The target was the archaeal heme-degrading monooxygenase HmoA.

Target sequence: MINVGLYYKVKPGHEKDFESTFGNVVKLLKSGDTGFIDGKLYREVDDPSEYMIYTEWKDLESFEKFIKMKEYHETVDYGKTILETTPRHKIFGSSA

Starting binder: QPPLSFLSDRTRRIFEIFYDVLSEAGGVSEALAERFDAARSARSKEEFRRIIREIDFDDFRGLPDAAFFVAYLAFILLQIALSQEQ

Folding the sequences together gives this model.
């Protein structure tokens, strides 16, 4: 079981589109056999355009399959109109 | 009779999300809309598969970026789920 923080900067005025996309992606990942367990959307207290999505996955392979699909889509056209910067992520394992 | 009752719960849920996203988005072509209406009205798993196979990723070109990503993900997951149907 691993956790991944995904970090986004959204263009002003596109926050609702981003939040709606998050909701639909979570529904899809929970419906498919993807190894996705859960996700929560957080907004930075002092900057309403900054988001973090905290996700939980069965294993690293499951997350890597998802991120490869997302990266392939980004080479086509994902997020150019709603994201200010290139997204980044951090992968966390248990410290025990 | 519930629509698409011959599909597994997983496949039906993915299609319903996909259909709802496309119904709410602007820029859906008439051809894509017709394919989705036909898929929703399919009477067998085989008929449903045939309709979904004819959808091309290029059919999504008119969608806003946010809807395009969701449609792309839904389409990939739908094809995987269909490949697992009996």

All structures and binding effects described here were computed, and none was measured.

The first candidate was Ile17Met/Val21Leu/Leu73Val. In the binder's first helix, Ile17 lay against target Lys27 and Leu28, and Val21 against target Asn24; in its fourth helix, Leu73 met target Val25, Leu28 and Met69. Predicted affinity was greatly diminished versus the starting design, which remained the incumbent. No reliable bound arrangement emerged. Valine may have been too short for that hydrophobic patch, but its effect was not isolated.

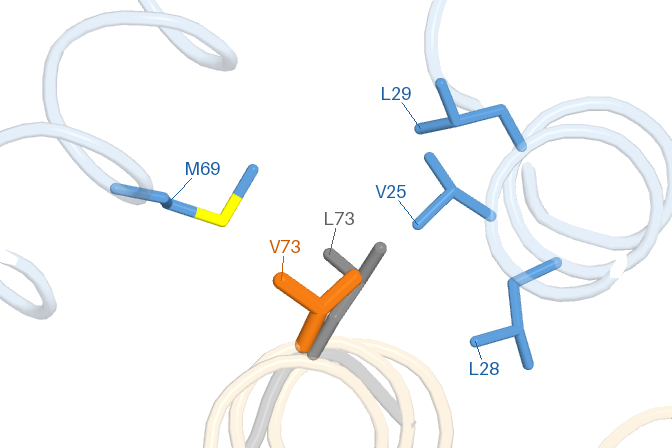
Leu73Val overlaid on the earlier pose near target Val25, Leu28 and Met69, with the old side chain gray, the new one orange and target residues blue. Each close-up shows one of several predicted models, with close polar atoms joined by dashes; a bond that most other predictions lack is treated as absent in the text.

Ile17Met/Tyr72Ala/Leu77Phe altered binder Ile17 again, along with Tyr72, which touched the target's own Tyr72 and His73, and Leu77, which touched target Leu28 and Thr34. Against the target, this form was predicted to perform far worse than the incumbent. It could not be placed with confidence, leaving no contacts to explain the loss.

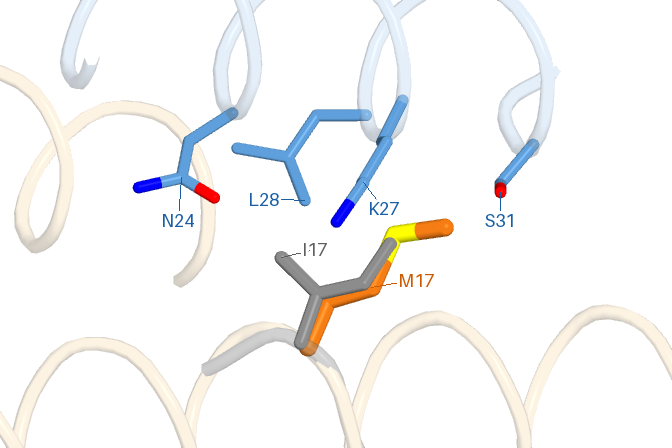
Ile17Met overlaid on the earlier pose, beside target Asn24, Lys27, Leu28 and Ser31.

Arg13Pro/Asp65Glu/Leu73Phe replaced binder Arg13, beside target Ser31, and Leu73 on the hydrophobic patch. It also lengthened the binder's loop residue Asp65, which hydrogen-bonded to target Lys80 and Thr81 but sat near the like-charged Asp77. The modelled variant seemed to bind less strongly than the incumbent. Glu65 kept the repulsion and lost the hydrogen bonds, while Pro13 only grazed Ser31 and may have strained its helix. Phe73 additionally reached target Leu29 and Phe66.

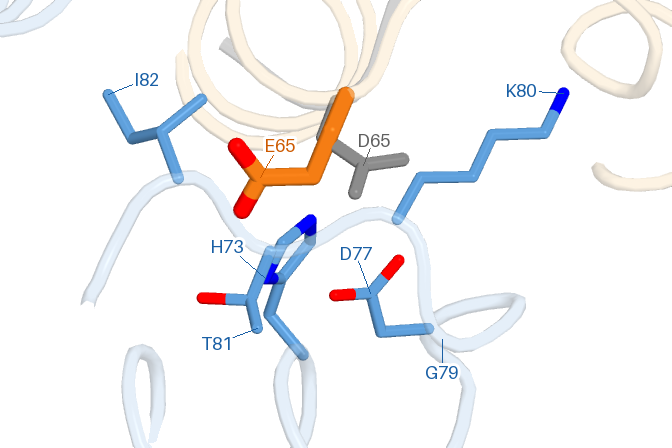
Asp65Glu near target Asp77, Lys80 and Thr81.

Val21Phe/Asp65Pro/Ala66Gly changed the same binder aspartate, its neighbor Ala66, which rested on target Asp17, and Val21, opposite target Asn24. In simulations of the complex, this variant was predicted to bind more favorably, and it became the incumbent. Phe21 stayed on Asn24, while Pro65 and Gly66 only brushed the target. Binder Phe68, Tyr72 and Leu73 gained contacts with target Asp77, Met69 and Leu29, respectively. Relieving the repulsion and reshaping the loop may have seated the fourth helix better, though no change could be credited alone.

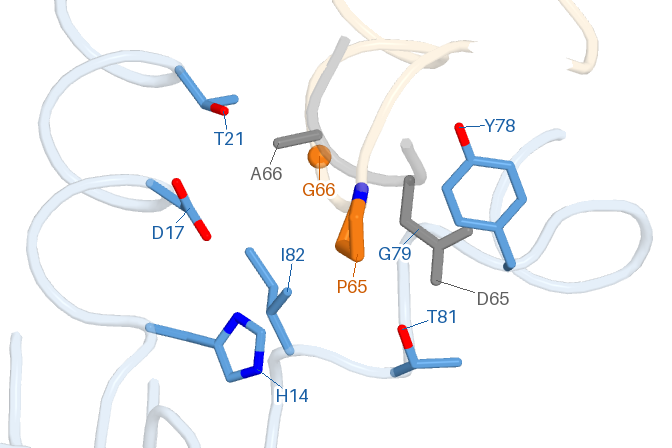
Asp65Pro/Ala66Gly near target His14, Asp17, Thr21, Thr81 and Ile82.

Ile17Met/Pro65Val/Tyr72Phe revisited binder Ile17, on target Lys27 and Leu28, replaced the lightly engaged proline, and removed the hydroxyl from the ring facing target Met69, Tyr72 and His73. With these swapped in, the design ended up a much weaker predicted binder than the incumbent. No dependable complex was found. Every candidate carrying Ile17Met had behaved this way, which cast suspicion on the flexible methionine.

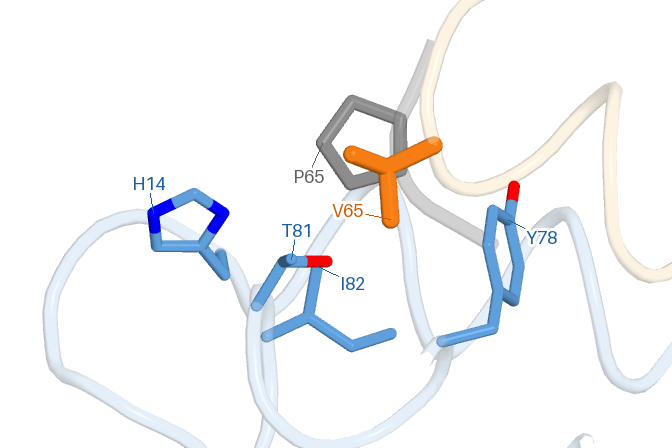
Pro65Val near target His14, Tyr78, Thr81 and Ile82.

Phe21Val/Arg61Ala/Leu77Val shortened binder Phe21 at target Asn24, Arg61 at the edge of target Tyr78, and Leu77 on target Leu28 and Thr34. The predicted effect was much weaker binding than the incumbent's. The binder's placement was uncertain, so lost hydrophobic packing was only a plausible explanation.

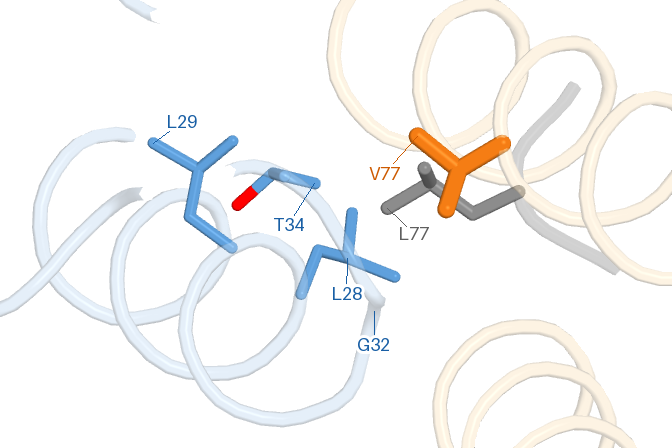
Leu77Val near target Leu28, Leu29, Gly32 and Thr34.

Ile17Pro/Leu63Met/Tyr72Ser changed binder Ile17, on target Lys27 and Leu28, Leu63, a loop residue with no lasting target contact, and Tyr72, beside target Met69 and His73. Computed affinity fell far below the incumbent's, and no convincing pose emerged. Proline cannot donate a backbone hydrogen bond and may have disrupted the first helix.

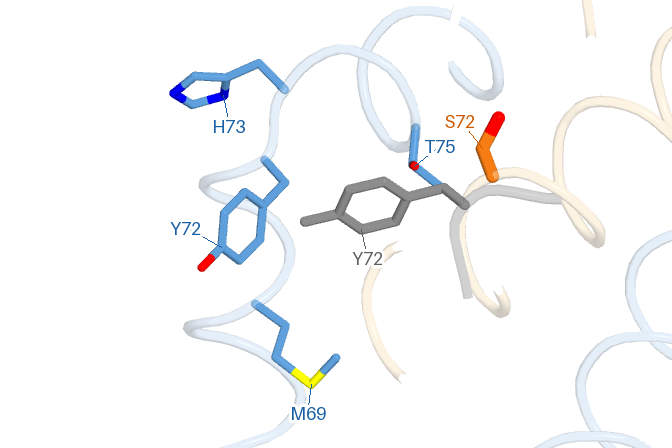
Binder change Tyr72Ser near target Met69, Tyr72 and His73.

Phe21Leu/Val70Leu altered binder residues that both touched target Asn24, with Val70 also meeting target Thr21. This form performed far worse than the incumbent in the predictions. The leucines kept those contacts and Leu70 added target Val25, but binder Phe69, Leu73 and Leu77 lost target Phe66, Leu29 and Thr34, respectively. Extra bulk at position 70 may have nudged the helix out of its best fit.

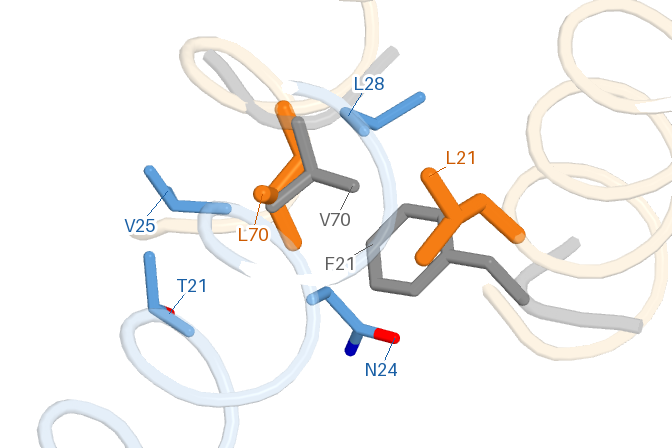
Phe21Leu/Val70Leu near target Thr21, Asn24, Val25 and Leu28.

Ile76Arg/Gln84Lys put positive charges on the binder's fourth helix, where Ile76 lay on target Met69 and Gln84 had no steady target partner. The modelled variant seemed to bind more strongly and became the incumbent. Arg76 still leaned on Met69, Lys84 formed a salt bridge with target Asp33, and binder Arg10 gained a hydrogen bond to the backbone of target Ser31. These polar links probably helped, although the changes were not tested apart.

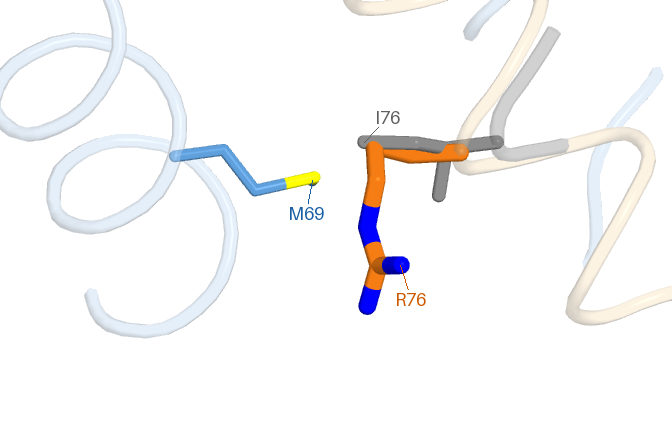
Ile76Arg beside target Met69.

Ile14Val/Phe21Leu/Pro65Thr changed binder Ile14 on target Ser31, Phe21 on target Asn24, and Pro65, which by then rested on target Lys80, Thr81 and Ile82. In simulations, the variant was predicted to bind far less favorably than the incumbent. Those contacts survived, and Thr65 added a hydrogen bond to the Lys80 backbone. However, binder Arg10 and Asp58 lost their hydrogen bonds to target Ser31 and Tyr78, which may have outweighed the local gain.

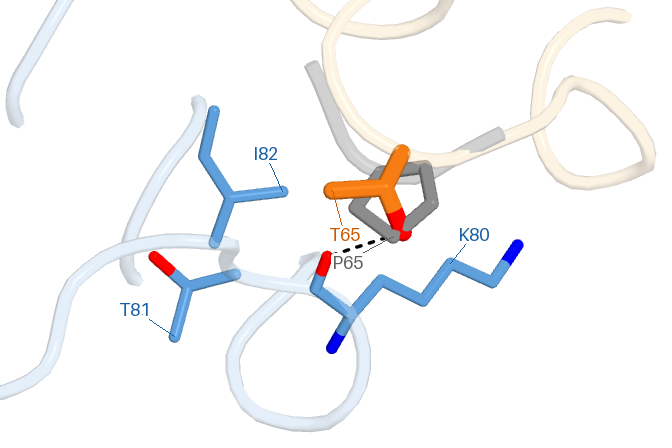
Pro65Thr near target Lys80, Thr81 and Ile82.

Ile14Met/Phe21Ser/Leu73Met again varied the binder residues facing target Ser31 and Asn24, together with Leu73, on target Val25, Leu28, Leu29 and Met69. The swaps left a far weaker predicted binder than the incumbent. Met14 added target Gly32 and Met73 added target Phe66, but Ser21 made no stable contact, binder Ile17 left target Lys27, and binder Arg10 lost its hydrogen bond. The first helix appeared to have loosened.

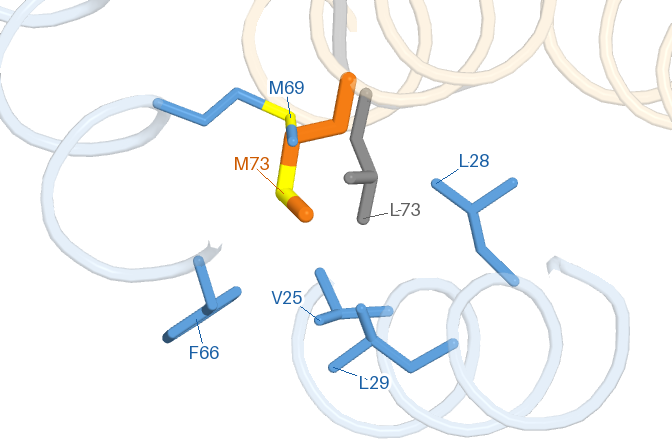
Leu73Met among target Val25, Leu28, Leu29, Phe66 and Met69.

Arg13Gln/Leu73Phe/Ala74Leu replaced binder Arg13 at target Ser31 and enlarged binder Leu73 and Ala74, which shared target Leu28. The expected effect was much weaker binding than the incumbent's, with no trustworthy pose. Enlarging adjacent residues over the same target leucine may have overcrowded the interface.

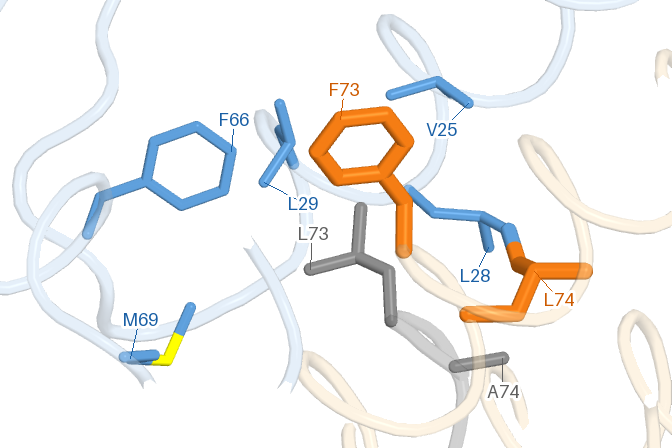
Leu73Phe/Ala74Leu near target Val25, Leu28, Leu29, Phe66 and Met69.

Ile17Val/Tyr72Ala trimmed binder Ile17, on target Lys27 and Leu28, and binder Tyr72, on target Met69, Tyr72 and His73. Predicted affinity was diminished versus the incumbent. Val17 kept Leu28 but no longer reached Lys27, and Ala72 only skimmed His73. Reduced packing was a likely cause, though this candidate could not show which trim mattered.

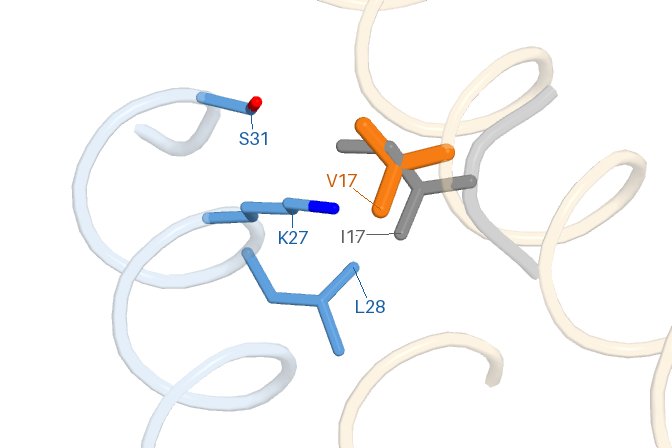
Ile17Val near target Lys27, Leu28 and Ser31.

Arg13Leu/Phe68Tyr/Val70Leu changed binder Arg13 at target Ser31, Phe68 on target His73, Val76 and Asp77, and Val70 on target Thr21 and Asn24. Against the target, this form was computed to perform worse than the incumbent. Leu13 kept Ser31, while Tyr68 traded Val76 and Asp77 for target Tyr78. Leu70 again reached target Val25, and binder Phe21 came off Asn24, consistent with crowding by the larger residue.

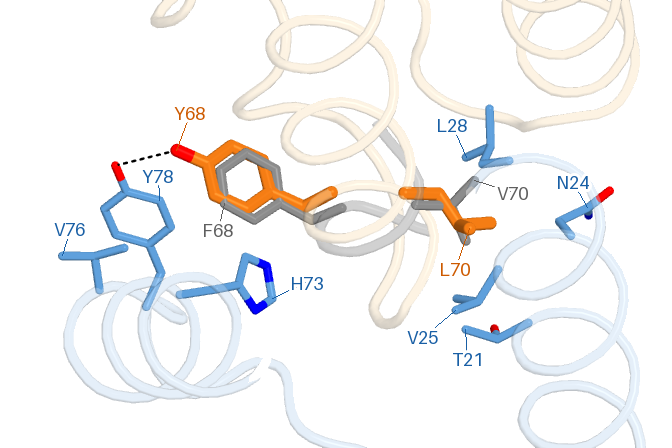
Phe68Tyr/Val70Leu near target Thr21, Asn24, Val25, His73 and Tyr78.

Tyr72Ala/Arg76Lys/Ile80Glu removed the binder ring facing target Met69, Tyr72 and His73, exchanged the basic residue on Met69, and put an acid in place of Ile80, which had no steady target contact. In simulations, the variant was predicted to bind more favorably, and it took over as the incumbent. Ala72 touched His73, Lys76 kept Met69, and Glu80 found no lasting target partner. Binder Phe57, Phe69 and Leu77 gained target His73, Met69 and Gly32, respectively, perhaps because smaller side chains allowed a closer approach. Tyr72Ala was thus acceptable here, suggesting that its companion changes had contributed to the earlier losses.

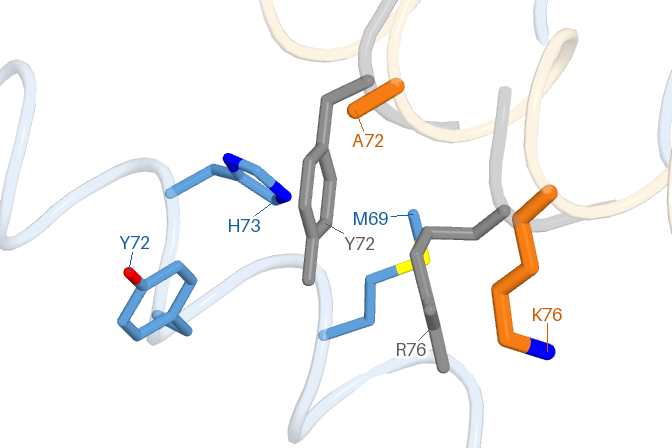
Binder changes Tyr72Ala/Arg76Lys near target Met69, Tyr72 and His73.

Arg13Leu/Phe68Tyr/Leu73Phe altered binder Arg13 at target Ser31, Phe68 on target His73 and Asp77, and Leu73 on the hydrophobic patch. With these swapped in, the design ended up a weaker predicted binder than the incumbent. Phe73 added target Phe66, and binder Glu80 formed a salt bridge with target Lys65, but Tyr68 lost Asp77 and binder Leu77 lost target Gly32. The larger side chains may have disturbed the surrounding fit.

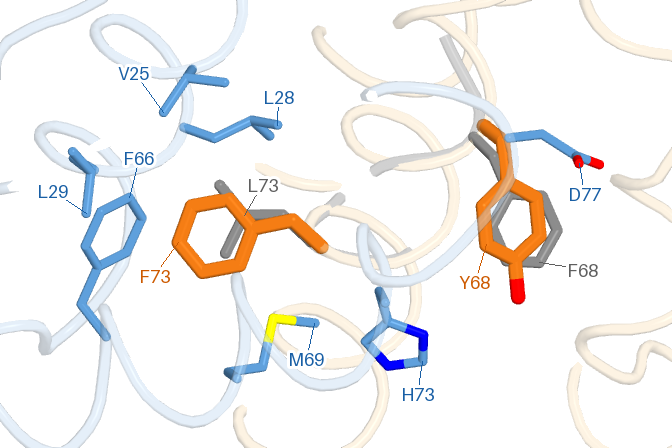
Phe68Tyr/Leu73Phe near target Leu28, Phe66, Met69, His73 and Asp77.

Arg13Trp/Phe21Tyr/Leu73Tyr placed polar aromatics where the binder touched target Ser31, grazed Asn24 and covered the hydrophobic patch. The computed effect was far weaker binding than the incumbent's. Tyr21 rested on Asn24, but Trp13 scarcely reached Ser31, and Tyr73 exchanged target Val25 for Phe66. Burying a hydroxyl among nonpolar side chains was probably costly.

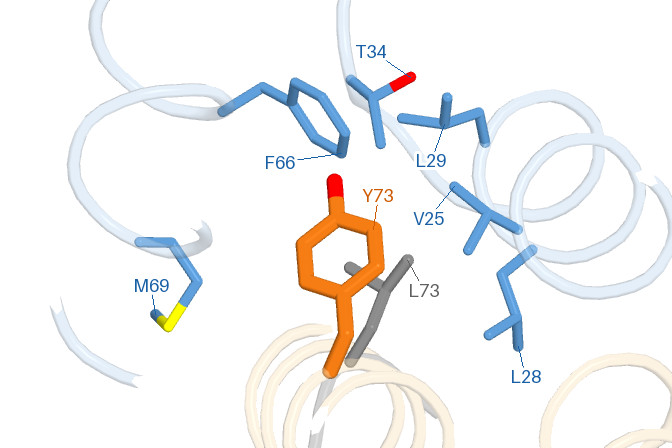
Leu73Tyr near target Val25, Leu28, Leu29, Phe66 and Met69.

Ile14Val/Phe68Tyr/Leu77Phe changed binder Ile14 at target Ser31, Phe68 on target His73 and Asp77, and Leu77 on target Leu28, Gly32 and Thr34. Predicted affinity dropped far below the incumbent's. The binder shifted: Phe77 reached target Leu29 and Met69, Tyr68 disengaged, and binder Phe69 lost target Phe66 and Met69. The ring at position 77 may have acted as a wedge.

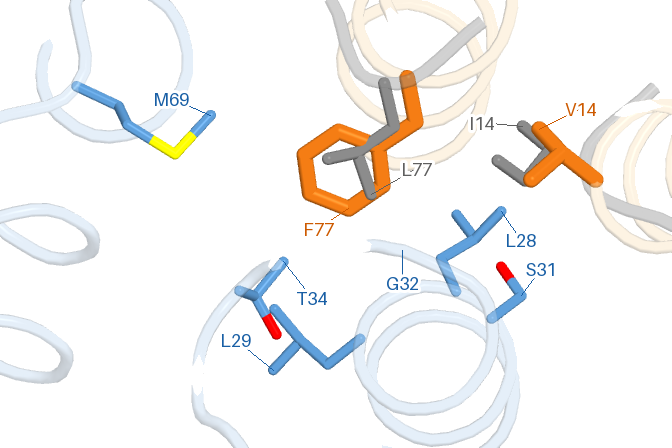
Ile14Val/Leu77Phe near target Leu28, Leu29, Ser31, Thr34 and Met69.

Ile14Met/Phe69Gln/Lys76Arg changed binder Ile14 at target Ser31, Lys76 on target Met69, and Phe69, which nestled among target Val25, Phe66, Met69, Lys70 and His73. The modelled variant seemed to bind far less strongly than the incumbent. Met14 and Arg76 kept their partners, but Gln69 met target Thr21 and Tyr78 instead, and binder Arg10 lost its hydrogen bond. Vacating the largely hydrophobic site of the phenyl ring was the likeliest cause.

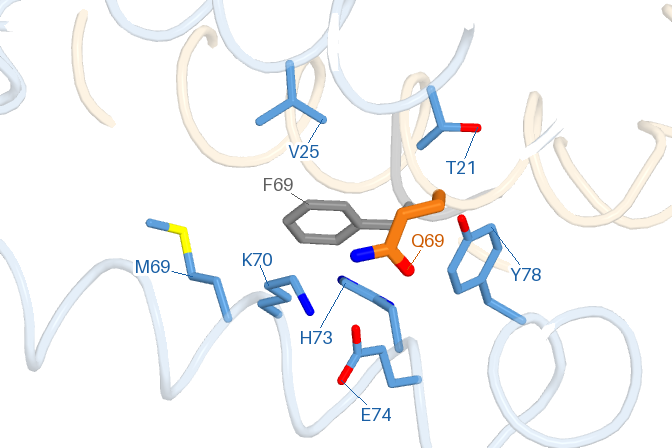
Phe69Gln near target Thr21, Val25, Met69, Lys70, His73 and Tyr78.

The best design carried Val21Phe/Asp65Pro/Ala66Gly/Tyr72Ala/Ile76Lys/Ile80Glu/Gln84Lys and was predicted to bind far better than the start, with a confidently modelled interface.

Final binder: QPPLSFLSDRTRRIFEIFYDFLSEAGGVSEALAERFDAARSARSKEEFRRIIREIDFDDFRGLPPGAFFVAALAFKLLQEALSKEQ

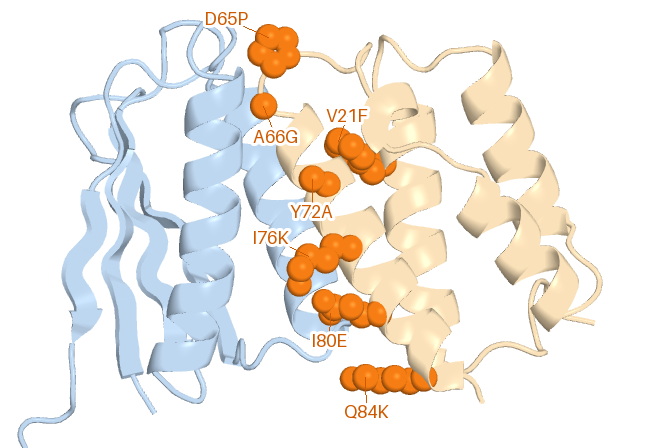
The final complex, with the target pale blue, the binder pale orange and side chains that differ from the start as orange spheres.

The predictions favored a closely fitted hydrophobic face on the binder's fourth helix: Phe69 between target Val25, Phe66 and His73, Leu73 on target Val25, Leu28, Leu29 and Met69, and Leu77 on target Leu28 and Thr34. Around these they favored phenylalanine at binder position 68 and small residues at 70 and 74, and alanine sufficed at 72. On the first helix they favored Ile17 against target Lys27 and Leu28, and Arg10, Arg13 and Ile14 around target Ser31. Every candidate replacing binder Phe21 fared far worse, which its light contact did not explain.

At the edges, the predictions favored an uncharged Pro65 and Gly66 in the binder loop, a long basic residue at 76 over target Met69, and lysine at 84 opposite target Asp33. They disfavored candidates with proline in the first helix, polar groups at 68, 69 or 73, extra bulk at 70 or 74, or any tested replacement for leucine at 73 or 77, even when new contacts appeared. Because the changes always came in groups, each single-position preference remained an inference.